The target was a DUF3144 domain-containing protein from Chitinophaga. Its binding site lay mainly on helices, with a loop near the N-terminus alongside, and mixed charged side chains with hydrophobic ones.

Target sequence: MDETKYPRQYENPGNLLYDIKSLITELPLKFREIISHECAWSFATFYRKMRTSSNDKNTFSNLSNAEINMVFTVMDGIMDDFVREYEEYKTDTQKNILEMD

The binder was a nanobody, which began as: QVQLVESGGSLVQPGGSLRLSCAASGRGFDIYTIGWFRQAPGKEREFVAAINSNGRRTNYADSAKGRFTLSRDNTKNTVYLQMNSLKPDDTAVYYCAASFLFGVPAAESDYYYWGQGTQVTVSS

Co-folded model of the target and the binder:
Amino acid sequence: MDETKYPRQYENPGNLLYDIKSLITELPLKFREIISHECAWSFATFYRKMRTSSNDKNTFSNLSNAEINMVFTVMDGIMDDFVREYEEYKTDTQKNILEMD
Amino acid sequence: QVQLVESGGSLVQPGGSLRLSCAASGRGFDIYTIGWFRQAPGKEREFVAAINSNGRRTNYADSAKGRFTLSRDNTKNTVYLQMNSLKPDDTAVYYCAASFLFGVPAAESDYYYWGQGTQVTVSS
């Protein structure tokens, strides 16, 4: 049986540090993507709303109460999803260690 | 936002093979889980397979296990679905879809962006 009949493995062999770093690294990108999707913002709008005025005192001045609630709702969802994926990864890794020949 | 285009659907004989492609344009392809779904005439759309953002996790429906293989090439912003040992029951429109979730979900409600579909016909 040649390689074309089985799934090709990932470009790198399994690597615990790489996989954990990859999960963590996706958090800020997912935050931006999901907030922008839920609020119907362009990326330009997202970054504009992160920018404070000349006095830098009130980052909330650019968000409505509904938008503030959406940010927390989205962030809660991201963290629940992250923990779920991390726990599945940990469980699969532990099973693989026990099954090593 | 990401835009998805499927290609590669055609007519094949039972036992044959076919490779579908899901090409993405727009930003952020490398953070999305990509799923394949299919819909036969008169049936509900069903999950086929999904692959996570870095390609290291996959999920296959029971009907696809052992016959279908996902891979992704983030340098080409493309996911491939290799379908072997095709059966008439595999006849459907195949859709690729993208999800923000970390995992490889099977529920279509977890997928936010959808392609227009490509027809696969397996004729006995």

All structures and binding outcomes here were predicted by computer, not measured. Residues are numbered sequentially along each chain, not by an antibody scheme. Every mutation was made in the binder, on the running best, which was initially the starting design.

With p.Arg56Trp, in CDR2, trial 1 likely ranked alongside the running best. Arginine had formed a salt bridge with the target's Asp19, packed against that residue, Tyr10 and Tyr18, and hydrogen-bonded to nearby backbone. In a shifted pose, tryptophan lay against the target's Arg8, Glu85 and Tyr89 instead, apparently an even exchange. The mutation was not kept.

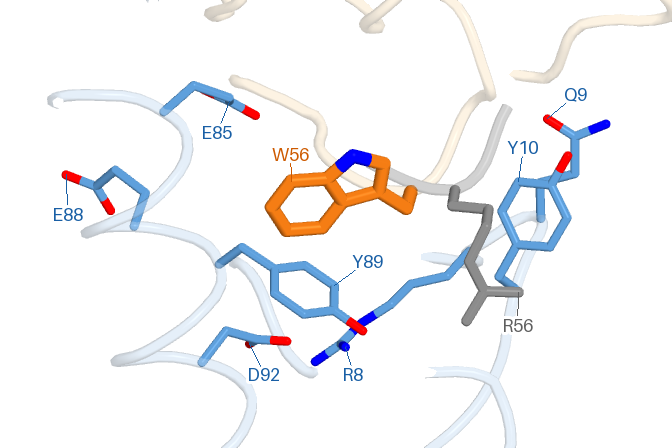
p.Arg56Trp near target Arg8, Glu85 and Tyr89, with the old side chain gray, the new one orange and target residues blue. These views use one predicted model apiece and draw its polar contacts as dashes; the discussion ignores those that don't recur across predictions.

Trial 2 evaluated p.Ser53His, in CDR2, and the result was predicted to bind far more loosely. Serine had hydrogen-bonded to the target's Glu26. The variant could not be placed reliably, so crowding by the larger ring was only a plausible explanation.

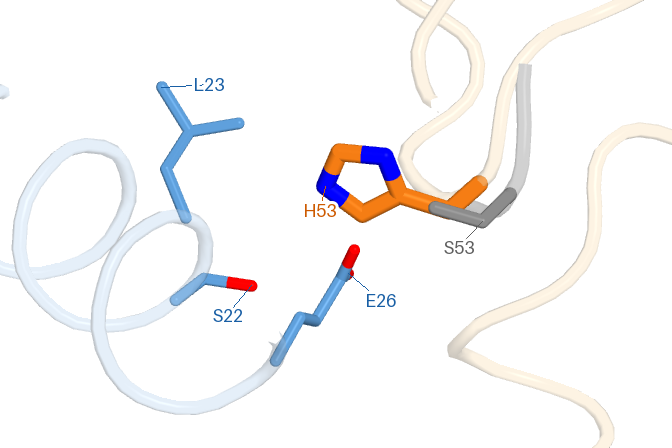
p.Ser53His near target Ser22, Leu23 and Glu26.

For p.Gly55Ser, trial 3, predicted affinity was about unchanged. Neither residue at this CDR2 position touched the target consistently. A hydrogen bond appeared elsewhere, from binder Tyr113 to target His37, without evident benefit, and glycine stayed.

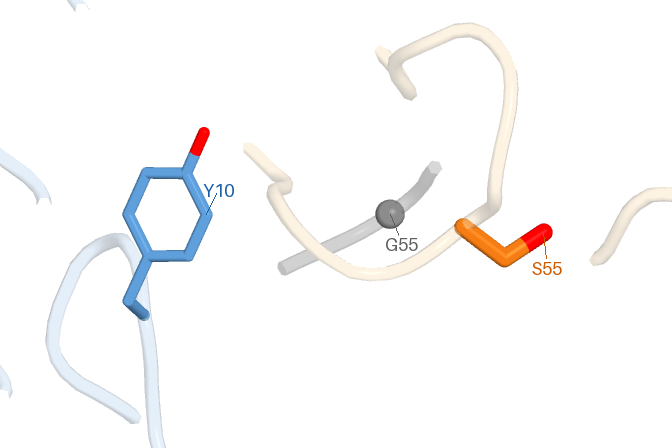
p.Gly55Ser near target Tyr10.

With p.Arg27Ser, in CDR1, trial 4 likely ranked level with the running best. Serine still packed against the target's Phe43 but gave up both a salt bridge to Glu33 and an unfavorable approach to the positive Arg32. The lost attraction and repulsion may have cancelled. Arginine was retained.

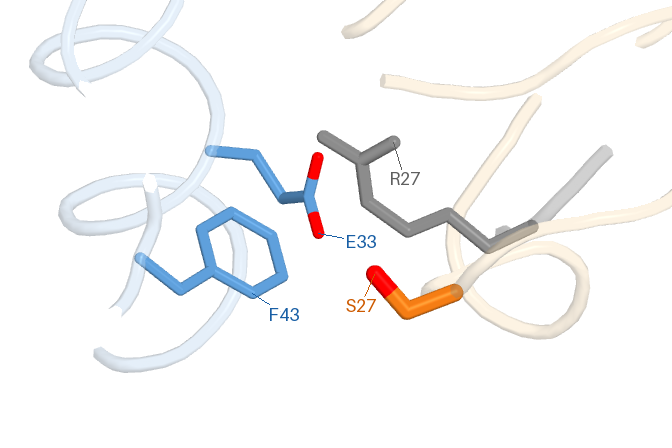
p.Arg27Ser near target Glu33 and Phe43.

Trial 5 tested p.Gly55Val, p.Arg57Val and p.Phe102Glu together, giving a far looser predicted binder. No dependable pose emerged. Arg57, in CDR2, had formed salt bridges with the target's Glu85 and Glu88. Phe102, in CDR3, had nestled among the target's Leu23, Leu27, Phe82, Glu26, Lys30, Asp81 and Glu85. Removing a positive charge and placing a negative one in this greasy, acid-rimmed pocket both looked costly, but the effects could not be separated.

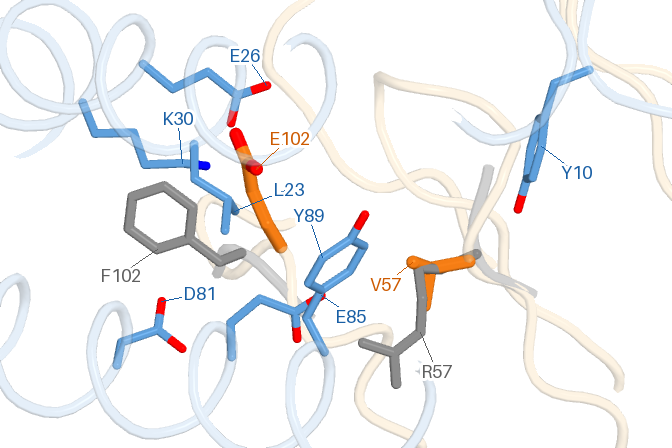
p.Phe102Glu and p.Arg57Val, laid onto the earlier design's pose, near target Leu23, Glu26, Asp81 and Glu85.

The combination of p.Gly55Val, p.Thr58Trp and p.Gly103Asn, trial 6, brought a large loss of predicted affinity. Positions 55 and 58 had made no lasting contact, and Gly103, in CDR3, had only grazed the target's Asp81 and Glu85. The old contacts did not explain the loss, and the new pose was uncertain. Added bulk or strained loops were possible causes.

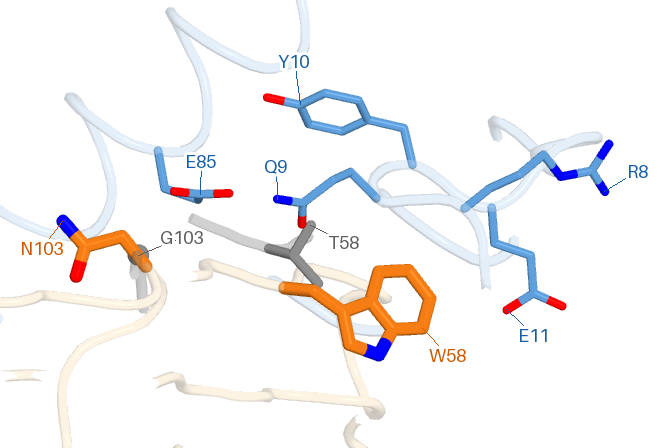
p.Thr58Trp and p.Gly103Asn near target Arg8, Gln9, Tyr10 and Glu85.

With p.Tyr32Gln, p.Asn54Ser and p.Leu101Phe, one in each CDR, trial 7 likely ranked far below the running best. Tyr32 had hydrogen-bonded to the target's Glu33, Asn54 had brushed the surface around Ser22, and Leu101 had rested on Asp81. With no trustworthy pose and all three changed at once, no single mutation could be blamed.

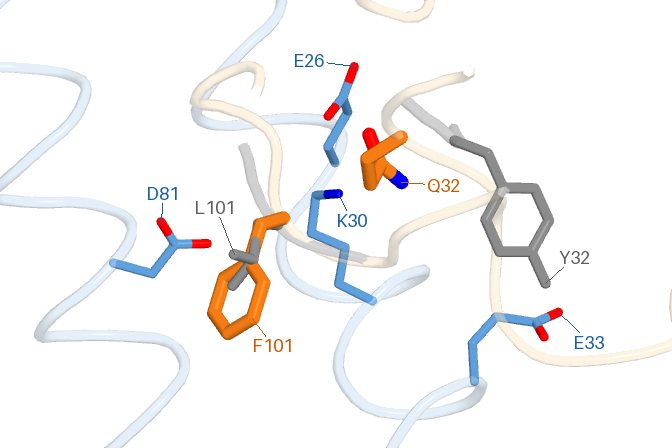
p.Leu101Phe and p.Tyr32Gln, laid onto the earlier design's pose, near target Lys30, Glu33 and Asp81.

Trial 8 examined p.Phe102Gly alone, and binding was predicted to be far weaker. The variant had no convincing pose. Glycine removed the ring that had filled the pocket by the target's Leu23, Leu27 and Phe82, which suggested that this side chain anchored the interface.

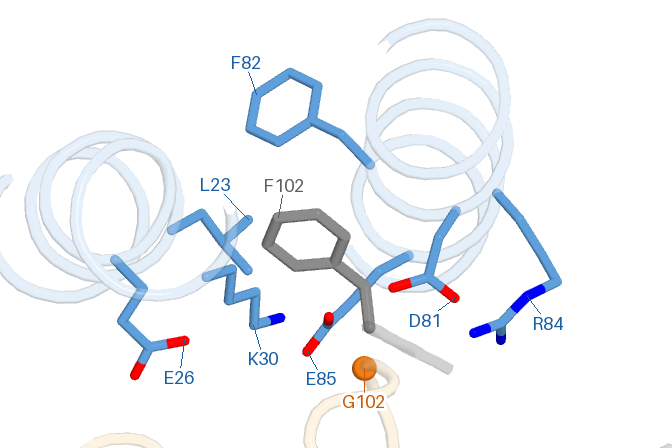
p.Phe102Gly near target Leu23, Lys30, Asp81 and Phe82.

For p.Gly103Phe, trial 9, predicted affinity fell. Where glycine had hardly made contact, phenylalanine packed against the target's Arg84 and Glu88, and its backbone hydrogen-bonded to Asp81. Binder Arg57 also gained a salt bridge to target Asp92. These additions did not explain the decline; perhaps the loop needed glycine's flexibility beside Phe102.

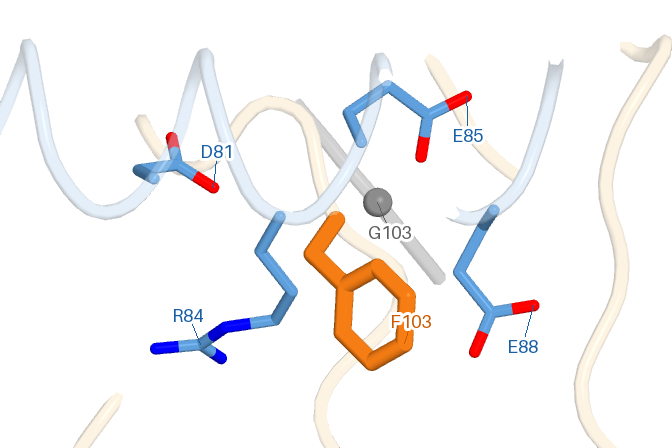
p.Gly103Phe near target Asp81, Arg84, Glu85 and Glu88.

With p.Asn52Arg, in CDR2, trial 10 likely ranked above the running best. Asparagine had made no persistent contact, whereas arginine formed a salt bridge with the target's Glu26 and a hydrogen bond with Ser22. Its length and positive charge seemed well suited to this acidic surface. The variant became the running best.

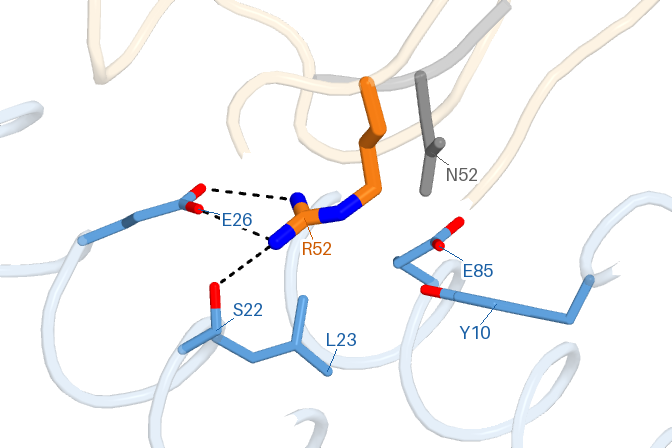
p.Asn52Arg near target Ser22, Glu26 and Glu85.

Trial 11 assessed p.Ile31Thr, p.Asn54Asp and p.Gly103Glu, which together were predicted to loosen binding greatly. Ile31, in CDR1, had packed against the target's Leu29, Lys30 and Glu33, and Asn54 had by then been hydrogen-bonding to Ser22. The variant had no reliable pose. Lost hydrophobic packing, or new negative charges facing an acidic site, could each have contributed.

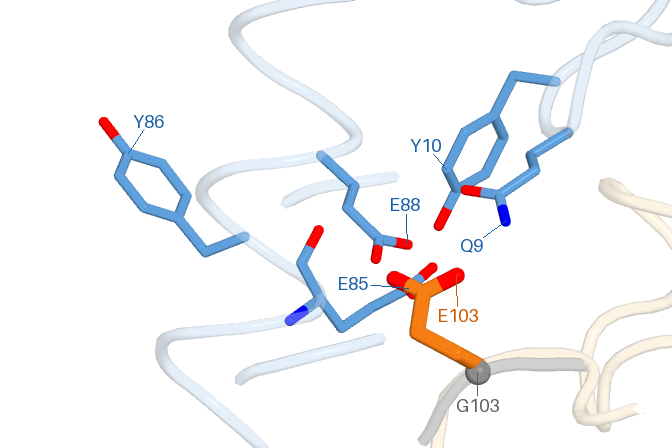
p.Gly103Glu, laid onto the earlier design's pose, near target Glu85, Tyr86 and Glu88.

For p.Arg56Trp, now tried beside Arg52 in trial 12, predicted affinity held about level. Arginine's contacts with the target's Tyr18 and Asp19 gave way to packing on Leu23 and Tyr89 and a hydrogen bond to Glu85. The pose shifted, and binder Arg52 exchanged its bond to target Ser22 for a salt bridge to Glu85. Gains and losses again appeared to balance, and the mutation was set aside.

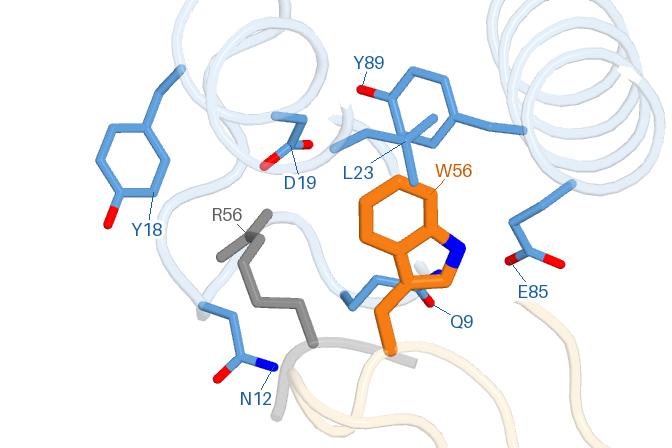
p.Arg56Trp near target Asp19, Leu23, Glu85 and Tyr89.

With p.Phe100Ile, in CDR3, trial 13 likely ranked higher than the running best. Phenylalanine had packed against the target's Glu33, Ile34 and His37. Isoleucine packed against Lys30 and Ile34 and kept the backbone hydrogen bond to Lys30. The compact, branched side chain may have fitted more snugly against Ile34 and lysine's hydrocarbon stem. This mutation was carried forward.

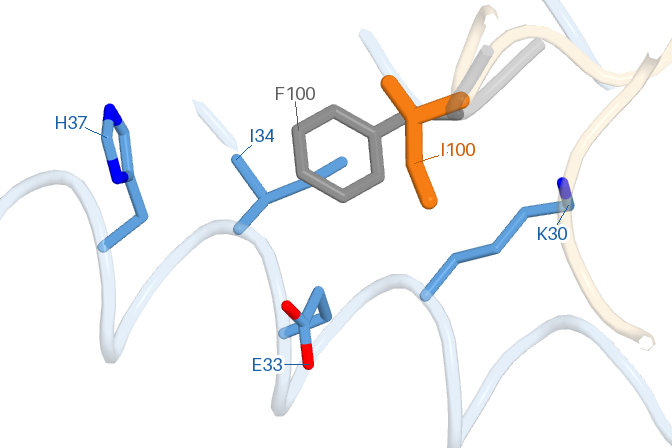
p.Phe100Ile near target Lys30, Glu33, Ile34 and His37.

Trial 14 evaluated p.Arg52Ser, p.Ile100Phe and p.Ala106Leu, yielding a much looser predicted binder. Ser52 lost arginine's links to the target's Glu26 and Ser22, Phe100 resumed its former contacts, and position 106, in CDR3, still had no regular partner. Undoing both earlier gains probably accounted for much of the drop, though an effect of Leu106 could not be excluded.

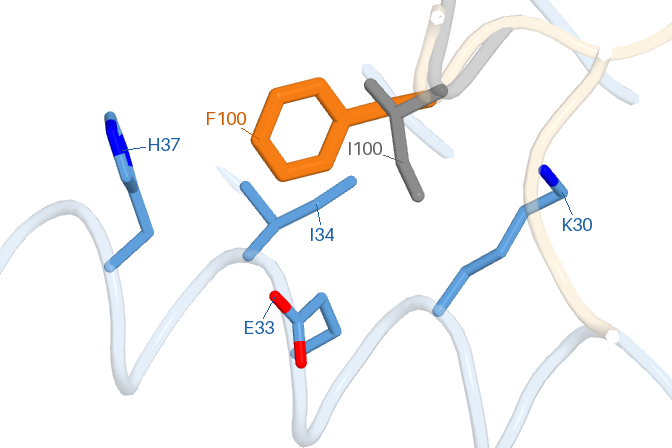
p.Ile100Phe near target Lys30, Glu33, Ile34 and His37.

For p.Phe102Leu, trial 15, the predicted loss of affinity was large. Leucine kept the backbone hydrogen bond to the target's Asp81 and most of the packing, but no longer reached Leu27. Hydrophobicity alone seemed insufficient: the pocket apparently needed phenylalanine's size and flat shape.

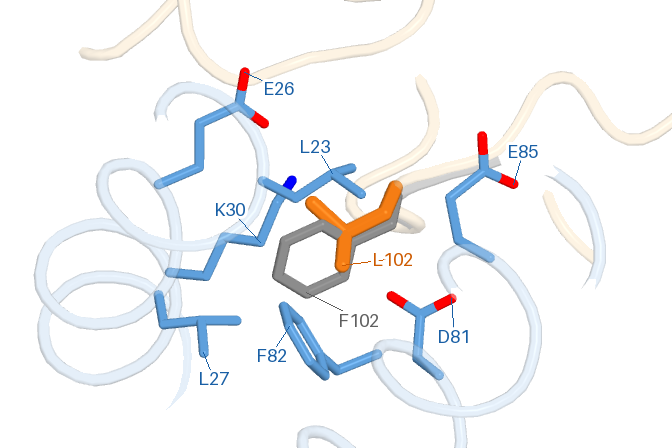
p.Phe102Leu near target Leu23, Leu27, Lys30 and Phe82.

With p.Ser53Thr, trial 16 likely ranked alongside the running best. Threonine preserved the hydrogen bond to the target's Glu26 and added packing against it. There seemed to be room for a methyl group, unlike histidine's ring, but no clear reward, so serine stayed.

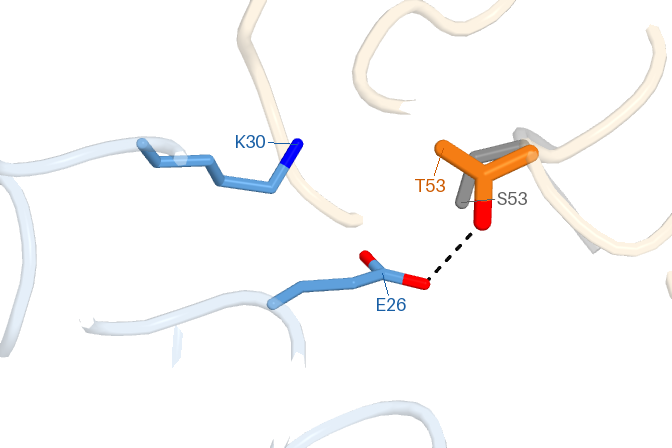
p.Ser53Thr near target Glu26 and Lys30.

Trial 17 tested p.Ser53Ala, p.Arg56Trp and p.Tyr112Asn together, and the result was predicted to bind more tightly. Ala53 lost the hydrogen bond to the target's Glu26, while position 112, in CDR3, had no stable contact before or after. In a shifted pose, Trp56 left arginine's site around the target's Tyr18 and Asp19, spread across Tyr10, Glu85, Glu88, Tyr89 and Asp92, and hydrogen-bonded to Glu85. Binder Arg52 gained packing on target Glu85, while Phe102 lost touch with Leu23. Since tryptophan alone had twice been neutral, on earlier designs, the credit belonged to the combination. All three mutations entered the running best.

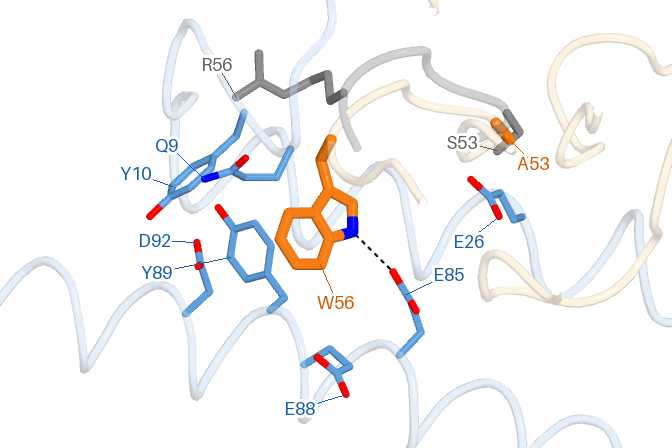
p.Arg56Trp and p.Ser53Ala near target Tyr10, Glu26, Glu85 and Tyr89.

For p.Arg52Thr, trial 18, predicted affinity declined. Arginine had formed salt bridges with both Glu26 and Glu85 of the target, whereas the short, neutral threonine only skimmed Glu26. The pose moved, and binder Trp56 lost its hydrogen bond to target Glu85. New CDR1 contacts with Glu33 apparently did not compensate, so arginine stayed.

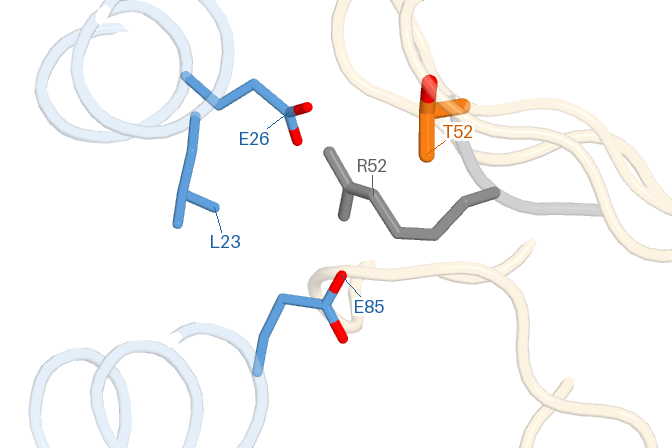
p.Arg52Thr near target Leu23, Glu26 and Glu85.

With p.Phe102His, trial 19 likely ranked far below the running best. Histidine added a hydrogen bond to the target's Asp81 but lost packing on Glu26 and Leu27. As with leucine, a smaller side chain fell short of Leu27, and the polar ring probably suited the pocket poorly.

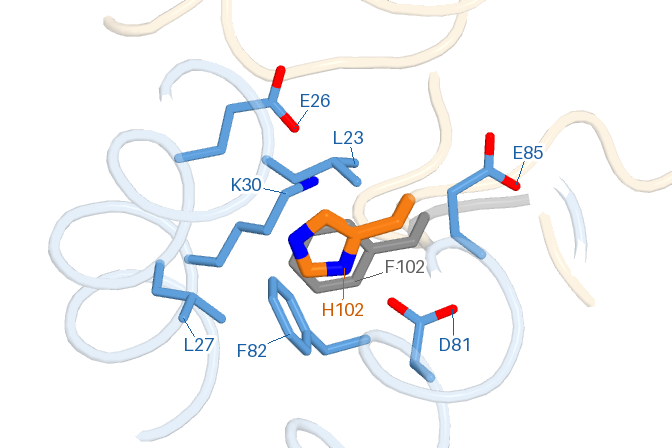
p.Phe102His near target Glu26, Leu27, Asp81 and Phe82.

The best design overall came from trial 17 and carried p.Asn52Arg, p.Ser53Ala, p.Arg56Trp, p.Phe100Ile and p.Tyr112Asn. It was predicted to bind far better than the starting design, with a confidently modelled interface.

Final sequence: QVQLVESGGSLVQPGGSLRLSCAASGRGFDIYTIGWFRQAPGKEREFVAAIRANGWRTNYADSAKGRFTLSRDNTKNTVYLQMNSLKPDDTAVYYCAASILFGVPAAESDYNYWGQGTQVTVSS

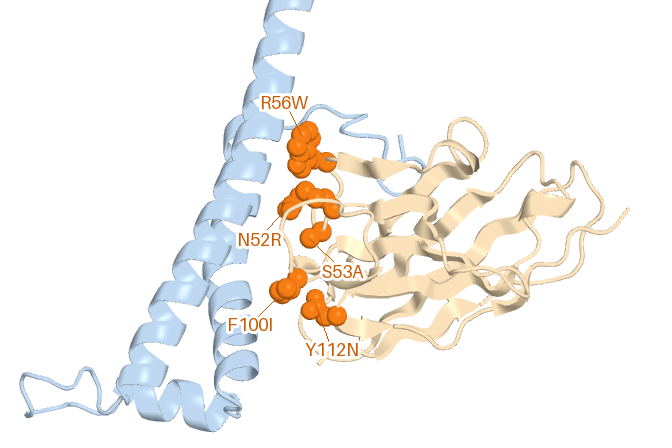
The whole final complex, with the target pale blue, the binder pale orange and side chains that differ from the start as orange spheres.

Above all, the predictions favored phenylalanine at binder position 102, filling the pocket by the target's Leu27 and Phe82. They also favored a long, positive arginine at 52, between the target's Glu26 and Glu85, and isoleucine over phenylalanine at 100, against Lys30 and Ile34. Position 53 suited small residues, and tryptophan at 56 was part of a gain only in the design that also had Ala53 and Asn112. Binder Ile31, Asn54, Arg57 and Leu101 contributed contacts but were never tested singly, while the charge at 27 seemed dispensable. The predictions disfavored smaller or polar residues at 102, short neutral ones at 52, bulk at 53 or 103 and, more tentatively, added negative charge facing this acidic site.